# An antibody Fv against a restriction-modification S subunit

The binder covers a patch of helices and connecting loops where hydrophobic side chains lie among acidic and basic ones. The target is subunit S of a bacterial type I restriction-modification system, possibly just one domain of it.

Target: MVTEKQIKRCNAQLLFASNIRRIRLEKGFTQERVAELADLHTNYVSSVERGERNISICNIERIAFALDVPMSRLLEAV

Starting Fv: VH: EVKLVESGPELKKPGETVKISCKASGFTSTKADMNWVKQAPGKGLKWMGWIFLGDGNPTYADDFKGRFAFSLETSASTAYLQINNLKNEDTATYFCARRVFGRDRSVYWGQGTTLTVSS VL: DIVMTQAPATLSVTPGDRVSLSCRASQSIKDSLYWYQQKSHESPRLLLKYGSELESGIPSRFSGSGSGSDFTLTINSVEPEDVGMYYCQNTYGAIHTFGGGTKLEIK

Structure prediction before any mutation:
Amino acid sequence: MVTEKQIKRCNAQLLFASNIRRIRLEKGFTQERVAELADLHTNYVSSVERGERNISICNIERIAFALDVPMSRLLEAV
Amino acid sequence: EVKLVESGPELKKPGETVKISCKASGFTSTKADMNWVKQAPGKGLKWMGWIFLGDGNPTYADDFKGRFAFSLETSASTAYLQINNLKNEDTATYFCARRVFGRDRSVYWGQGTTLTVSS
Amino acid sequence: DIVMTQAPATLSVTPGDRVSLSCRASQSIKDSLYWYQQKSHESPRLLLKYGSELESGIPSRFSGSGSGSDFTLTINSVEPEDVGMYYCQNTYGAIHTFGGGTKLEIK
């Protein structure tokens, strides 16, 4: 049995971080623009892109809306 | 009742400048960009670019880099398209289109501004 | 830039027909596609988002399918009021190109 303290950064966090950074750059958006469109702080978006956040499903939705893509695209294997 | 109202028809000569306005009313969200779209007589839609309402930074399609400028007057809820050094091929209808982000995402269009450039 | 190709250029139909309009992207755009209708002397009207999500207020006879590089707009039973031009637009990246359009007309 693994305690929650032994669960570090999971593959989903890294996959999500990579996907939003790639999509954001493809669209020509700054982290500031994504944060504004998603009602998040820029520092939060930055930390998510570094894979440092276990992001909530509601914040996934906010970022998907900000990037104008379906939520599913943020979790696709690349 | 959201609404985009563009300025009226323009008749110009080559070499002149035109500034087309697009006034927004009824929108509850400013999380949007304003797009400009050209439609030459009898032709299809051609995307010119956008300007983000949040910071006023424009993005232009390659064919519209140079003589074309997008700007905002946020206090008047108005976006502008300026075309310098007008040419005959600028004769077209110009639409503004507001892309709203978020849960209520959609695209709203102005009625179009007809520009005629002739000598 | 991603090139959007629409076919056919003109589609002549009888009311009640089921019709399909094609839109093809020069590379995968995933599901980043909008569909518009433009009637004569009018502004375009948004029909579908993400290739298949129906815009509020659009009749259910309109539907969209496809992803990647091949997309289809289907009108299940064409009505006379559907006459006009239909455009697809990619929204995948920073440059949002339109297709050349398909003209729908009644025989």
């Amino acid at each position: 049995m693994v305690t929650e303290k032994q669960i570090k950064r999971c593959n989903a966090q890294l996959l999500f971080a990579s996907n939003i950074r790639r999509i954001r750059l493809e669209k020509g958006f700054t982290q500031e623009r994504v944060a504004e469109l998603a009602d998040l702080h820029t520092n939060y978006v930055s930390s998510v892109e570094r894979g440092e956040r276990n992001i909530s499903i509601c914040n996934i939705e906010r970022i998907a809306f900000a990037l104008d893509v379906p939520m599913s695209r943020l979790l696709e294997a690349v | 009742e959201v609404k985009l109202v563009e300025s009226g028809p323009e008749l110009k000569k080559p070499g002149e400048t035109v500034k087309i306005s697009c006034k927004a009313s009824g929108f509850t969200s400013t999380k949007a960009d304003m797009n400009w779209v050209k439609q030459a007589p009898g032709k299809g839609l051609k995307w010119m670019g956008w300007i983000f309402l949040g910071d006023g930074n424009p993005t232009y399609a390659d064919d519209f880099k140079g003589r074309f400028a997008f700007s905002l007057e946020t206090s008047a809820s108005t976006a502008y398209l300026q075309i310098n050094n007008l040419k005959n091929e600028d004769t077209a209808t110009y639409f503004c289109a507001r892309r709203v982000f978020g849960r209520d995402r959609s695209v709203y269009w102005g009625q179009g501004t007809t520009l005629t450039v002739s000598s | 830039d991603i090139v959007m190709t629409q076919a056919p250029a003109t589609l002549s139909v009888t009311p009640g027909d089921r019709v399909s309009l094609s839109c093809r992207a020069s590379q995968s755009i995933k599901d980043s596609l909008y569909w518009y209708q433009q009637k004569s002397h009018e502004s375009p009207r948004l029909l579908l988002k993400y290739g298949s999500e129906l815009e509020s207020g659009i009749p259910s006879r309109f539907s969209g399918s496809g992803s990647g590089s091949d997309f289809t707009l289907t009108i299940n039973s064409v009505e006379p009021e559907d006459v006009g031009m239909y455009y697809c637009q990619n929204t995948y990246g920073a440059i949002h190109t339109f297709g050349g359009g398909t003209k729908l007309e009644i025989k």

Every structure and verdict here comes from computational prediction, with nothing measured in an assay. Binder residues carry HC (heavy chain) or LC (light chain), unprefixed residues are the target's, and numbering is sequential along each chain. Each variant is compared with the running best, initially the starting Fv.

## The light chain around P70 and R73

Problem: What do LC I29Y and LC D31I do, given that the original isoleucine grazes R73 and the aspartate packs on P70?

Solution: The pair is computed to be unfavorable. LC Y29 finds no steady partner, LC I31 only brushes R73, and both LC S32 and LC Y92 lose hold of that arginine. A looser grip there may explain the result.

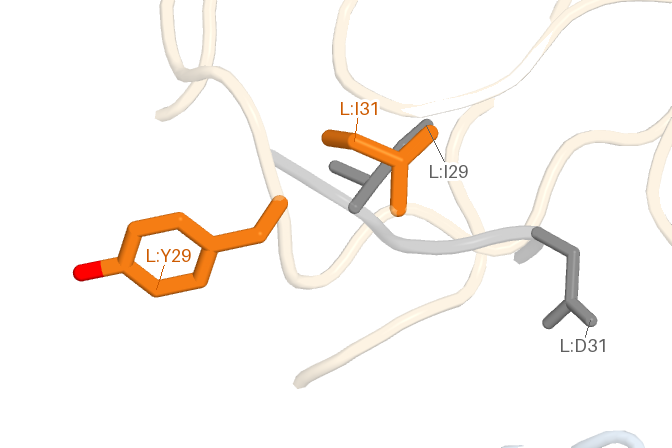
LC I29Y and LC D31I, with old side chains gray and new ones orange; target residues, blue in these close-ups, are too distant to appear. In every panel, a dashed line is a polar contact in that particular model; a bond that most other predictions lack is treated as absent in the text.

Problem: LC Y34 hydrogen-bonds to D68, while LC Y92 packs on E26 and R73 and makes a backbone hydrogen bond with K27. How do LC Y34F and LC Y92T fare?

Solution: They are expected to hurt. Phenylalanine lacks the hydroxyl that reaches D68, and the smaller threonine just skims K27 and R73. Either loss could be responsible.

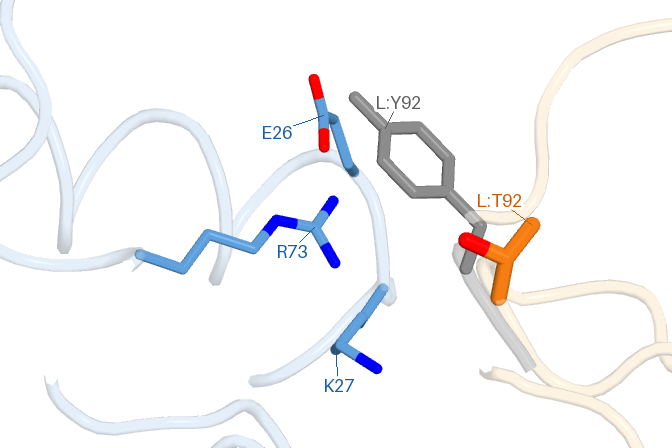
LC Y92T with E26, K27 and R73.

## The heavy chain beside L37, D39 and D68

Problem: HC K31 packs on L37 and forms a salt bridge with D39, and HC R99 pairs with D68. What follows from HC K31F with HC R99K?

Solution: The variant is computed to be strongly unfavorable, and its placement on the target becomes uncertain. Phenylalanine cannot form a salt bridge, and lysine has less reach than arginine, so both changes are suspects.

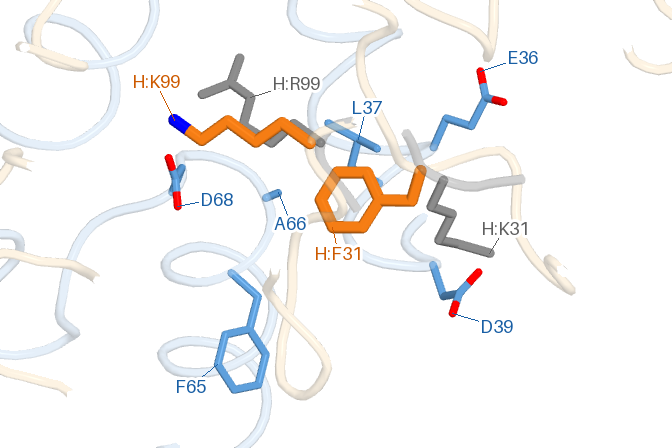
HC K31F and HC R99K, shown near L37, D39 and D68.

Problem: What about HC K31Y, replacing the same lysine, together with HC R105Q, whose arginine lightly touches D68?

Solution: This is expected to hurt badly, and no reliable binding mode emerges. Removing two positive charges near target aspartates is a plausible cause.

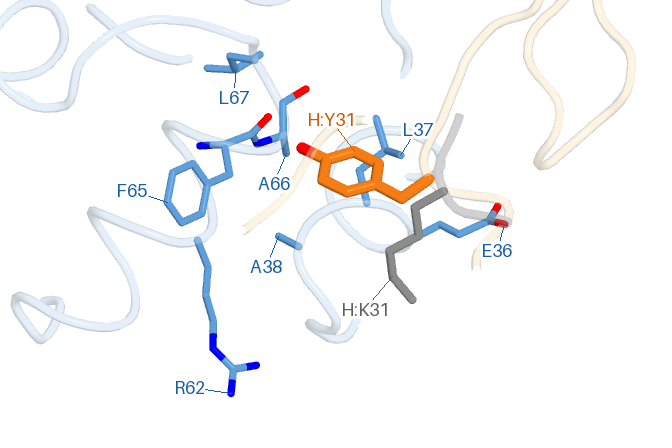
HC K31Y, shown near E36, L37 and F65.

Problem: How does HC K31N fare alone, with asparagine replacing the lysine that contacts L37 and D39?

Solution: This single change is computed to be highly unfavorable, again leaving the complex poorly defined. Lysine probably supplies both a long stem against L37 and a positive tip for D39. None of the three replacements offers that combination.

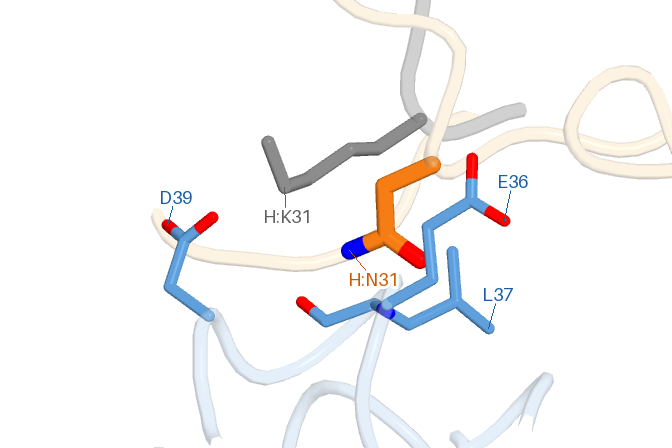
HC K31N, shown near E36, L37 and D39.

## The loops facing K27, D68 and R73

Problem: LC S32 hydrogen-bonds to R73, and LC Y50 lies against D68, V69 and P70. What happens with LC S32D and LC Y50G?

Solution: The pair is computed to be favorable and becomes the running best. LC D32 forms salt bridges with K27 and R73, while LC G50 makes no steady contact. An acid between two bases may outweigh the lost packing, though neither change is tested alone. R33 also switches partners from HC D55 to HC D33, as it does in the first two variants.

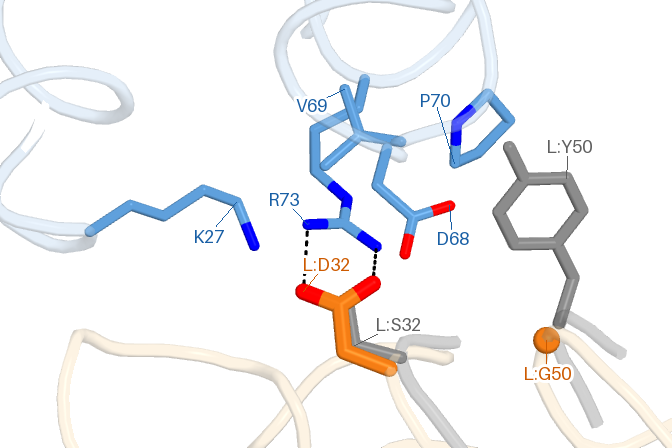
LC S32D and LC Y50G with K27, D68, V69, P70 and R73.

Problem: HC F101 now packs on L37 and D68, and LC D31 grazes P70 and R73. What do HC F101Y and LC D31T do?

Solution: Together they are expected to help, and both carry forward. HC Y101 packs on F29, L37 and D68 and hydrogen-bonds to R33, while LC T31 hydrogen-bonds to R73. LC D32 loses K27. Tyrosine seems suited to this spot, offering a ring for packing and a hydroxyl for the arginine, but credit cannot be divided between the changes.

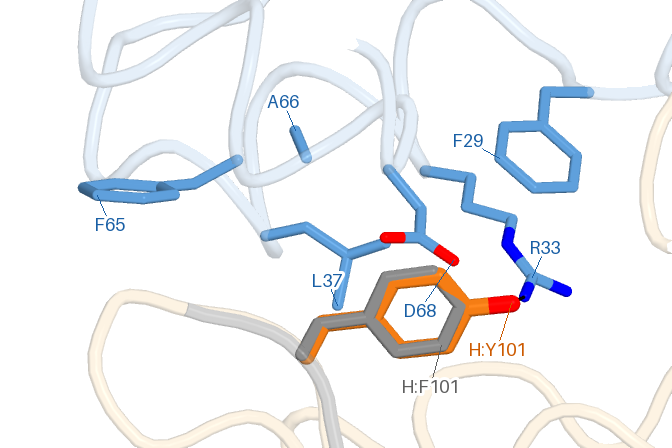
HC F101Y with F29, R33, L37 and D68.

Problem: LC K30 forms a salt bridge with E76 and packs on the like-charged R73. What is the effect of LC K30S?

Solution: It is computed to be about neutral, so lysine stays. Serine still packs on R73 but gives up E76. LC T31 loses its hydrogen bond, and LC D32 regains K27. Relief from repulsion may offset the missing salt bridge.

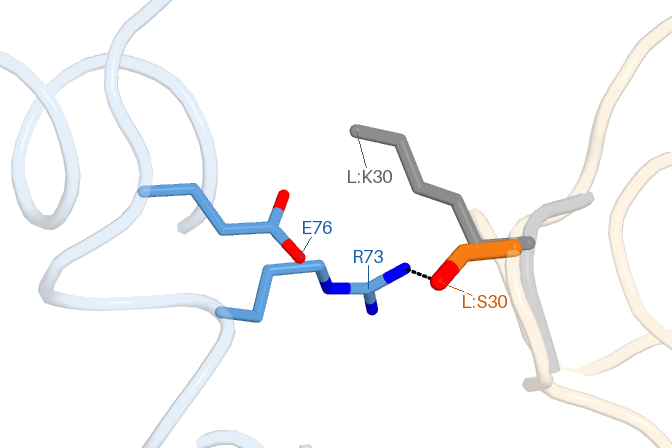
LC K30S with R73 and E76.

Problem: How does LC K30Y compare, putting a ring in place of that lysine beside R73 and E76?

Solution: Little difference is expected, and the running best stands. Tyrosine also packs on R73, and the E76 bridge and LC T31 hydrogen bond again disappear. Neither appears essential when the positive charge goes too.

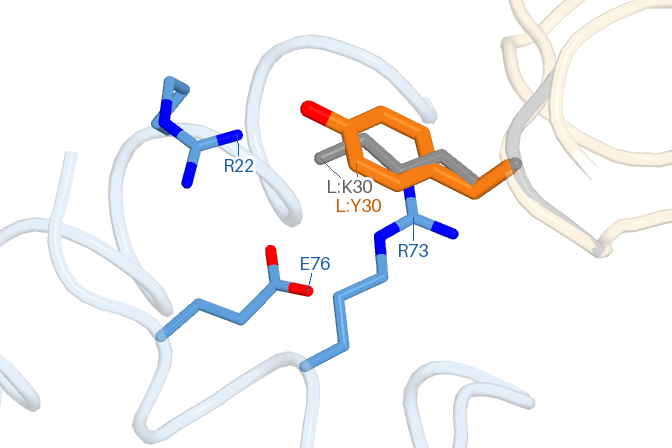
LC K30Y with R22, R73 and E76.

Problem: LC G93 makes only glancing contact with E26 and K27. What does LC G93T do?

Solution: The change is computed to be favorable and joins the running best. Threonine's own contacts are just as faint, so they do not explain the gain. LC D32 recovers K27 and LC Y34 adds packing on D68, while LC Y92 and LC A94 lose contacts with K27. Replacing a flexible glycine may settle the loop.

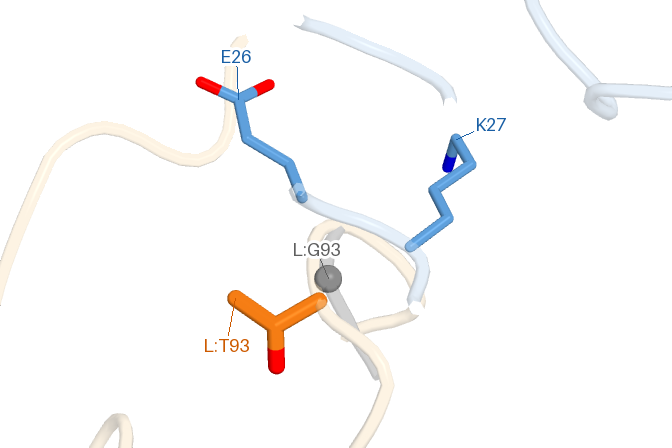
LC G93T with E26 and K27.

## The R33 helix and the light-chain contacts

Problem: HC D33 forms a salt bridge with R33, and LC T31 hydrogen-bonds to R73. What comes of HC D33E with LC T31D?

Solution: The combination is expected to hurt. HC E33 has no steady partner, and LC D31 only grazes P70 and R73. R33 returns to HC D55 and loses its hydrogen bond with HC Y101. The longer acid may fit poorly despite keeping its charge, though the light-chain change could also contribute.

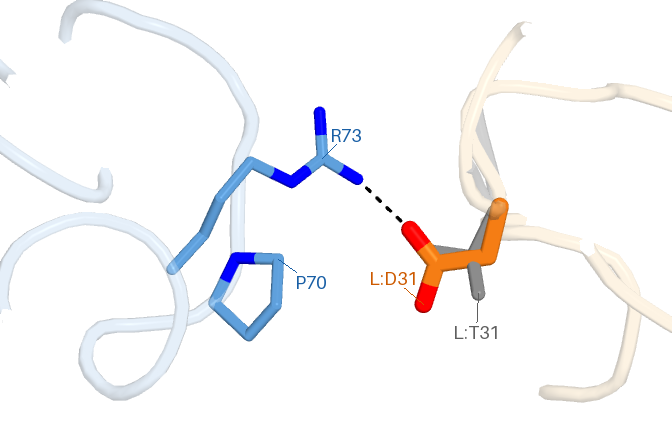
LC T31D with P70 and R73.

Problem: HC A32 just brushes L37. What happens with HC A32L?

Solution: It is computed to be unfavorable. Leucine gains no steady contact, and its neighbor HC K31 shifts from L37 and D39 to E36, which HC F52 releases. The added bulk probably displaces the loop that positions the lysine.

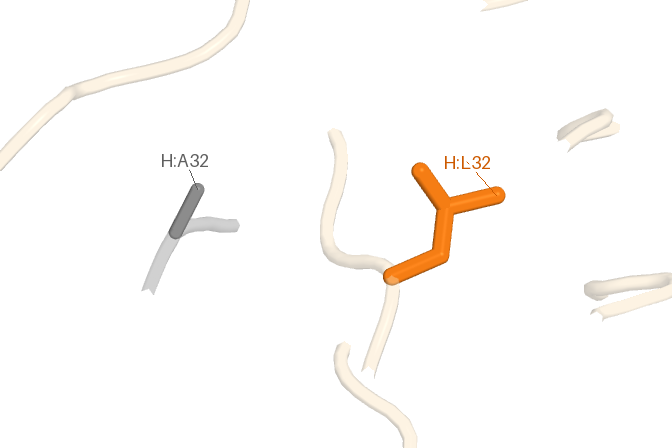
HC A32L, with no target residue near enough to draw.

Problem: How does HC A32D, replacing that alanine near L37, combine with LC D32W, replacing the aspartate paired with K27 and R73?

Solution: The changes are expected to hurt severely, and no dependable placement is predicted. Tryptophan cannot keep the salt bridges, and the new aspartate adds charge near a hydrophobic residue. Either could be the cause.

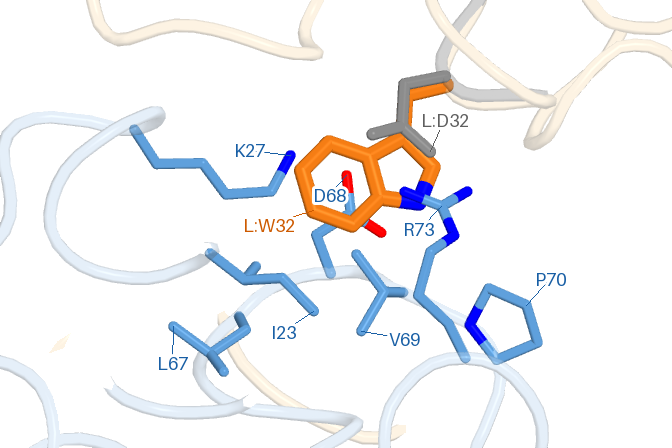
LC D32W, shown near K27, D68 and R73.

Problem: HC F52 packs on R33, E36 and L37, while LC Y34 packs on and hydrogen-bonds to D68. What do HC F52L and LC Y34S do?

Solution: This pair is computed to be very unfavorable. Leucine retains only R33, serine has no steady contact, and LC A94 loses its backbone bond to E26. The smaller side chains probably cannot span the gaps that the rings fill.

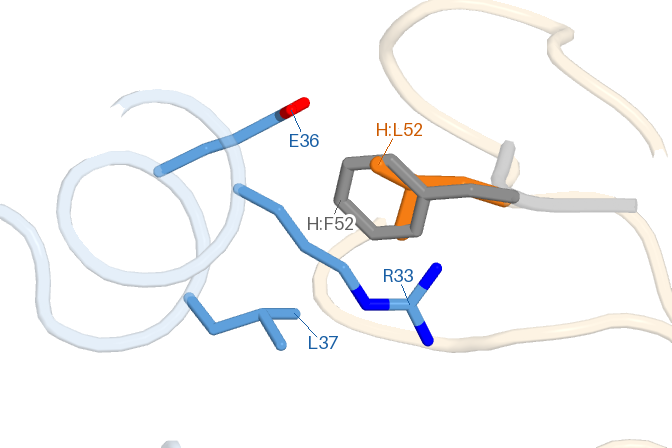
HC F52L with R33, E36 and L37.

Problem: HC Y101 contacts F29, R33, L37 and D68, and LC A94 bonds to E26 backbone to backbone. What follows from HC Y101K with LC A94I?

Solution: They are expected to hurt greatly, leaving the binding mode unresolved. Lysine removes a ring and brings positive charge toward R33, while branched isoleucine might disturb the backbone pairing. Their effects cannot be separated.

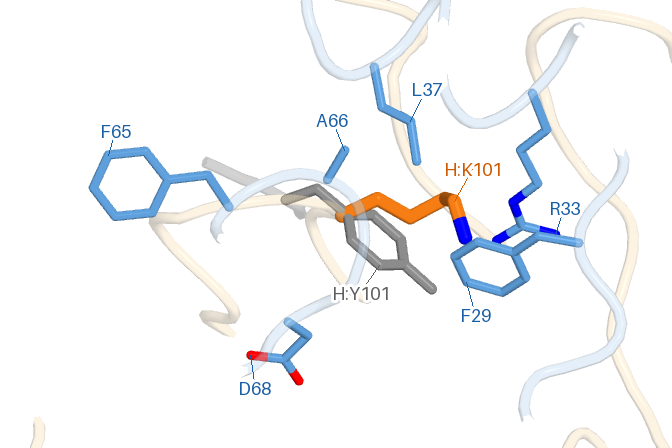
HC Y101K, shown near F29, R33, L37 and D68.

## The interface as a whole

The best design carries HC F101Y, LC D31T, LC S32D, LC Y50G and LC G93T. It is computed to be far more favorable than the start, with a confidently predicted interface.

Final Fv: VH: EVKLVESGPELKKPGETVKISCKASGFTSTKADMNWVKQAPGKGLKWMGWIFLGDGNPTYADDFKGRFAFSLETSASTAYLQINNLKNEDTATYFCARRVYGRDRSVYWGQGTTLTVSS VL: DIVMTQAPATLSVTPGDRVSLSCRASQSIKTDLYWYQQKSHESPRLLLKGGSELESGIPSRFSGSGSGSDFTLTINSVEPEDVGMYYCQNTYTAIHTFGGGTKLEIK

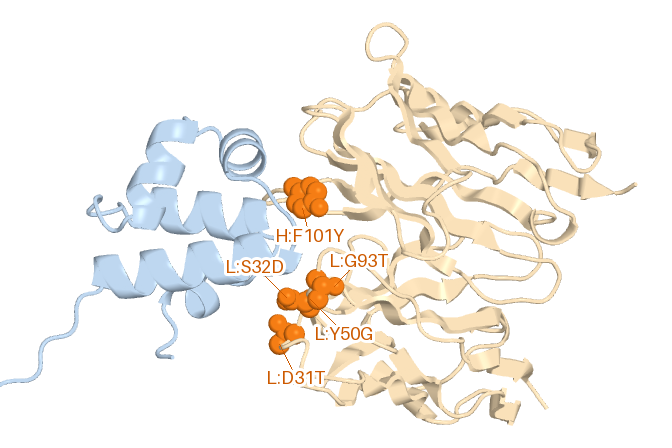
The final complex, with the target pale blue, the binder pale orange and changed side chains as orange spheres.

The predictions most clearly favor a long, positive side chain at HC K31 for L37 and D39, a small neighbor at HC A32, and threonine over glycine at LC 93.

Evidence from paired changes favors aromatic rings at HC F52 and HC Y101 against the R33–L37 helix, and tyrosines at LC Y34 for D68 and LC Y92 for E26. It also favors aspartates at HC D33 for R33 and LC D32 for K27 and R73, with a small polar LC T31 alongside. LC 30 tolerates serine or tyrosine, and the LC Y50 ring appears dispensable alongside LC D32.

The predictions argue against neutralizing HC K31, crowding its loop, shrinking the rings that meet the helix and D68, or replacing LC D32 with a bulky hydrophobic residue.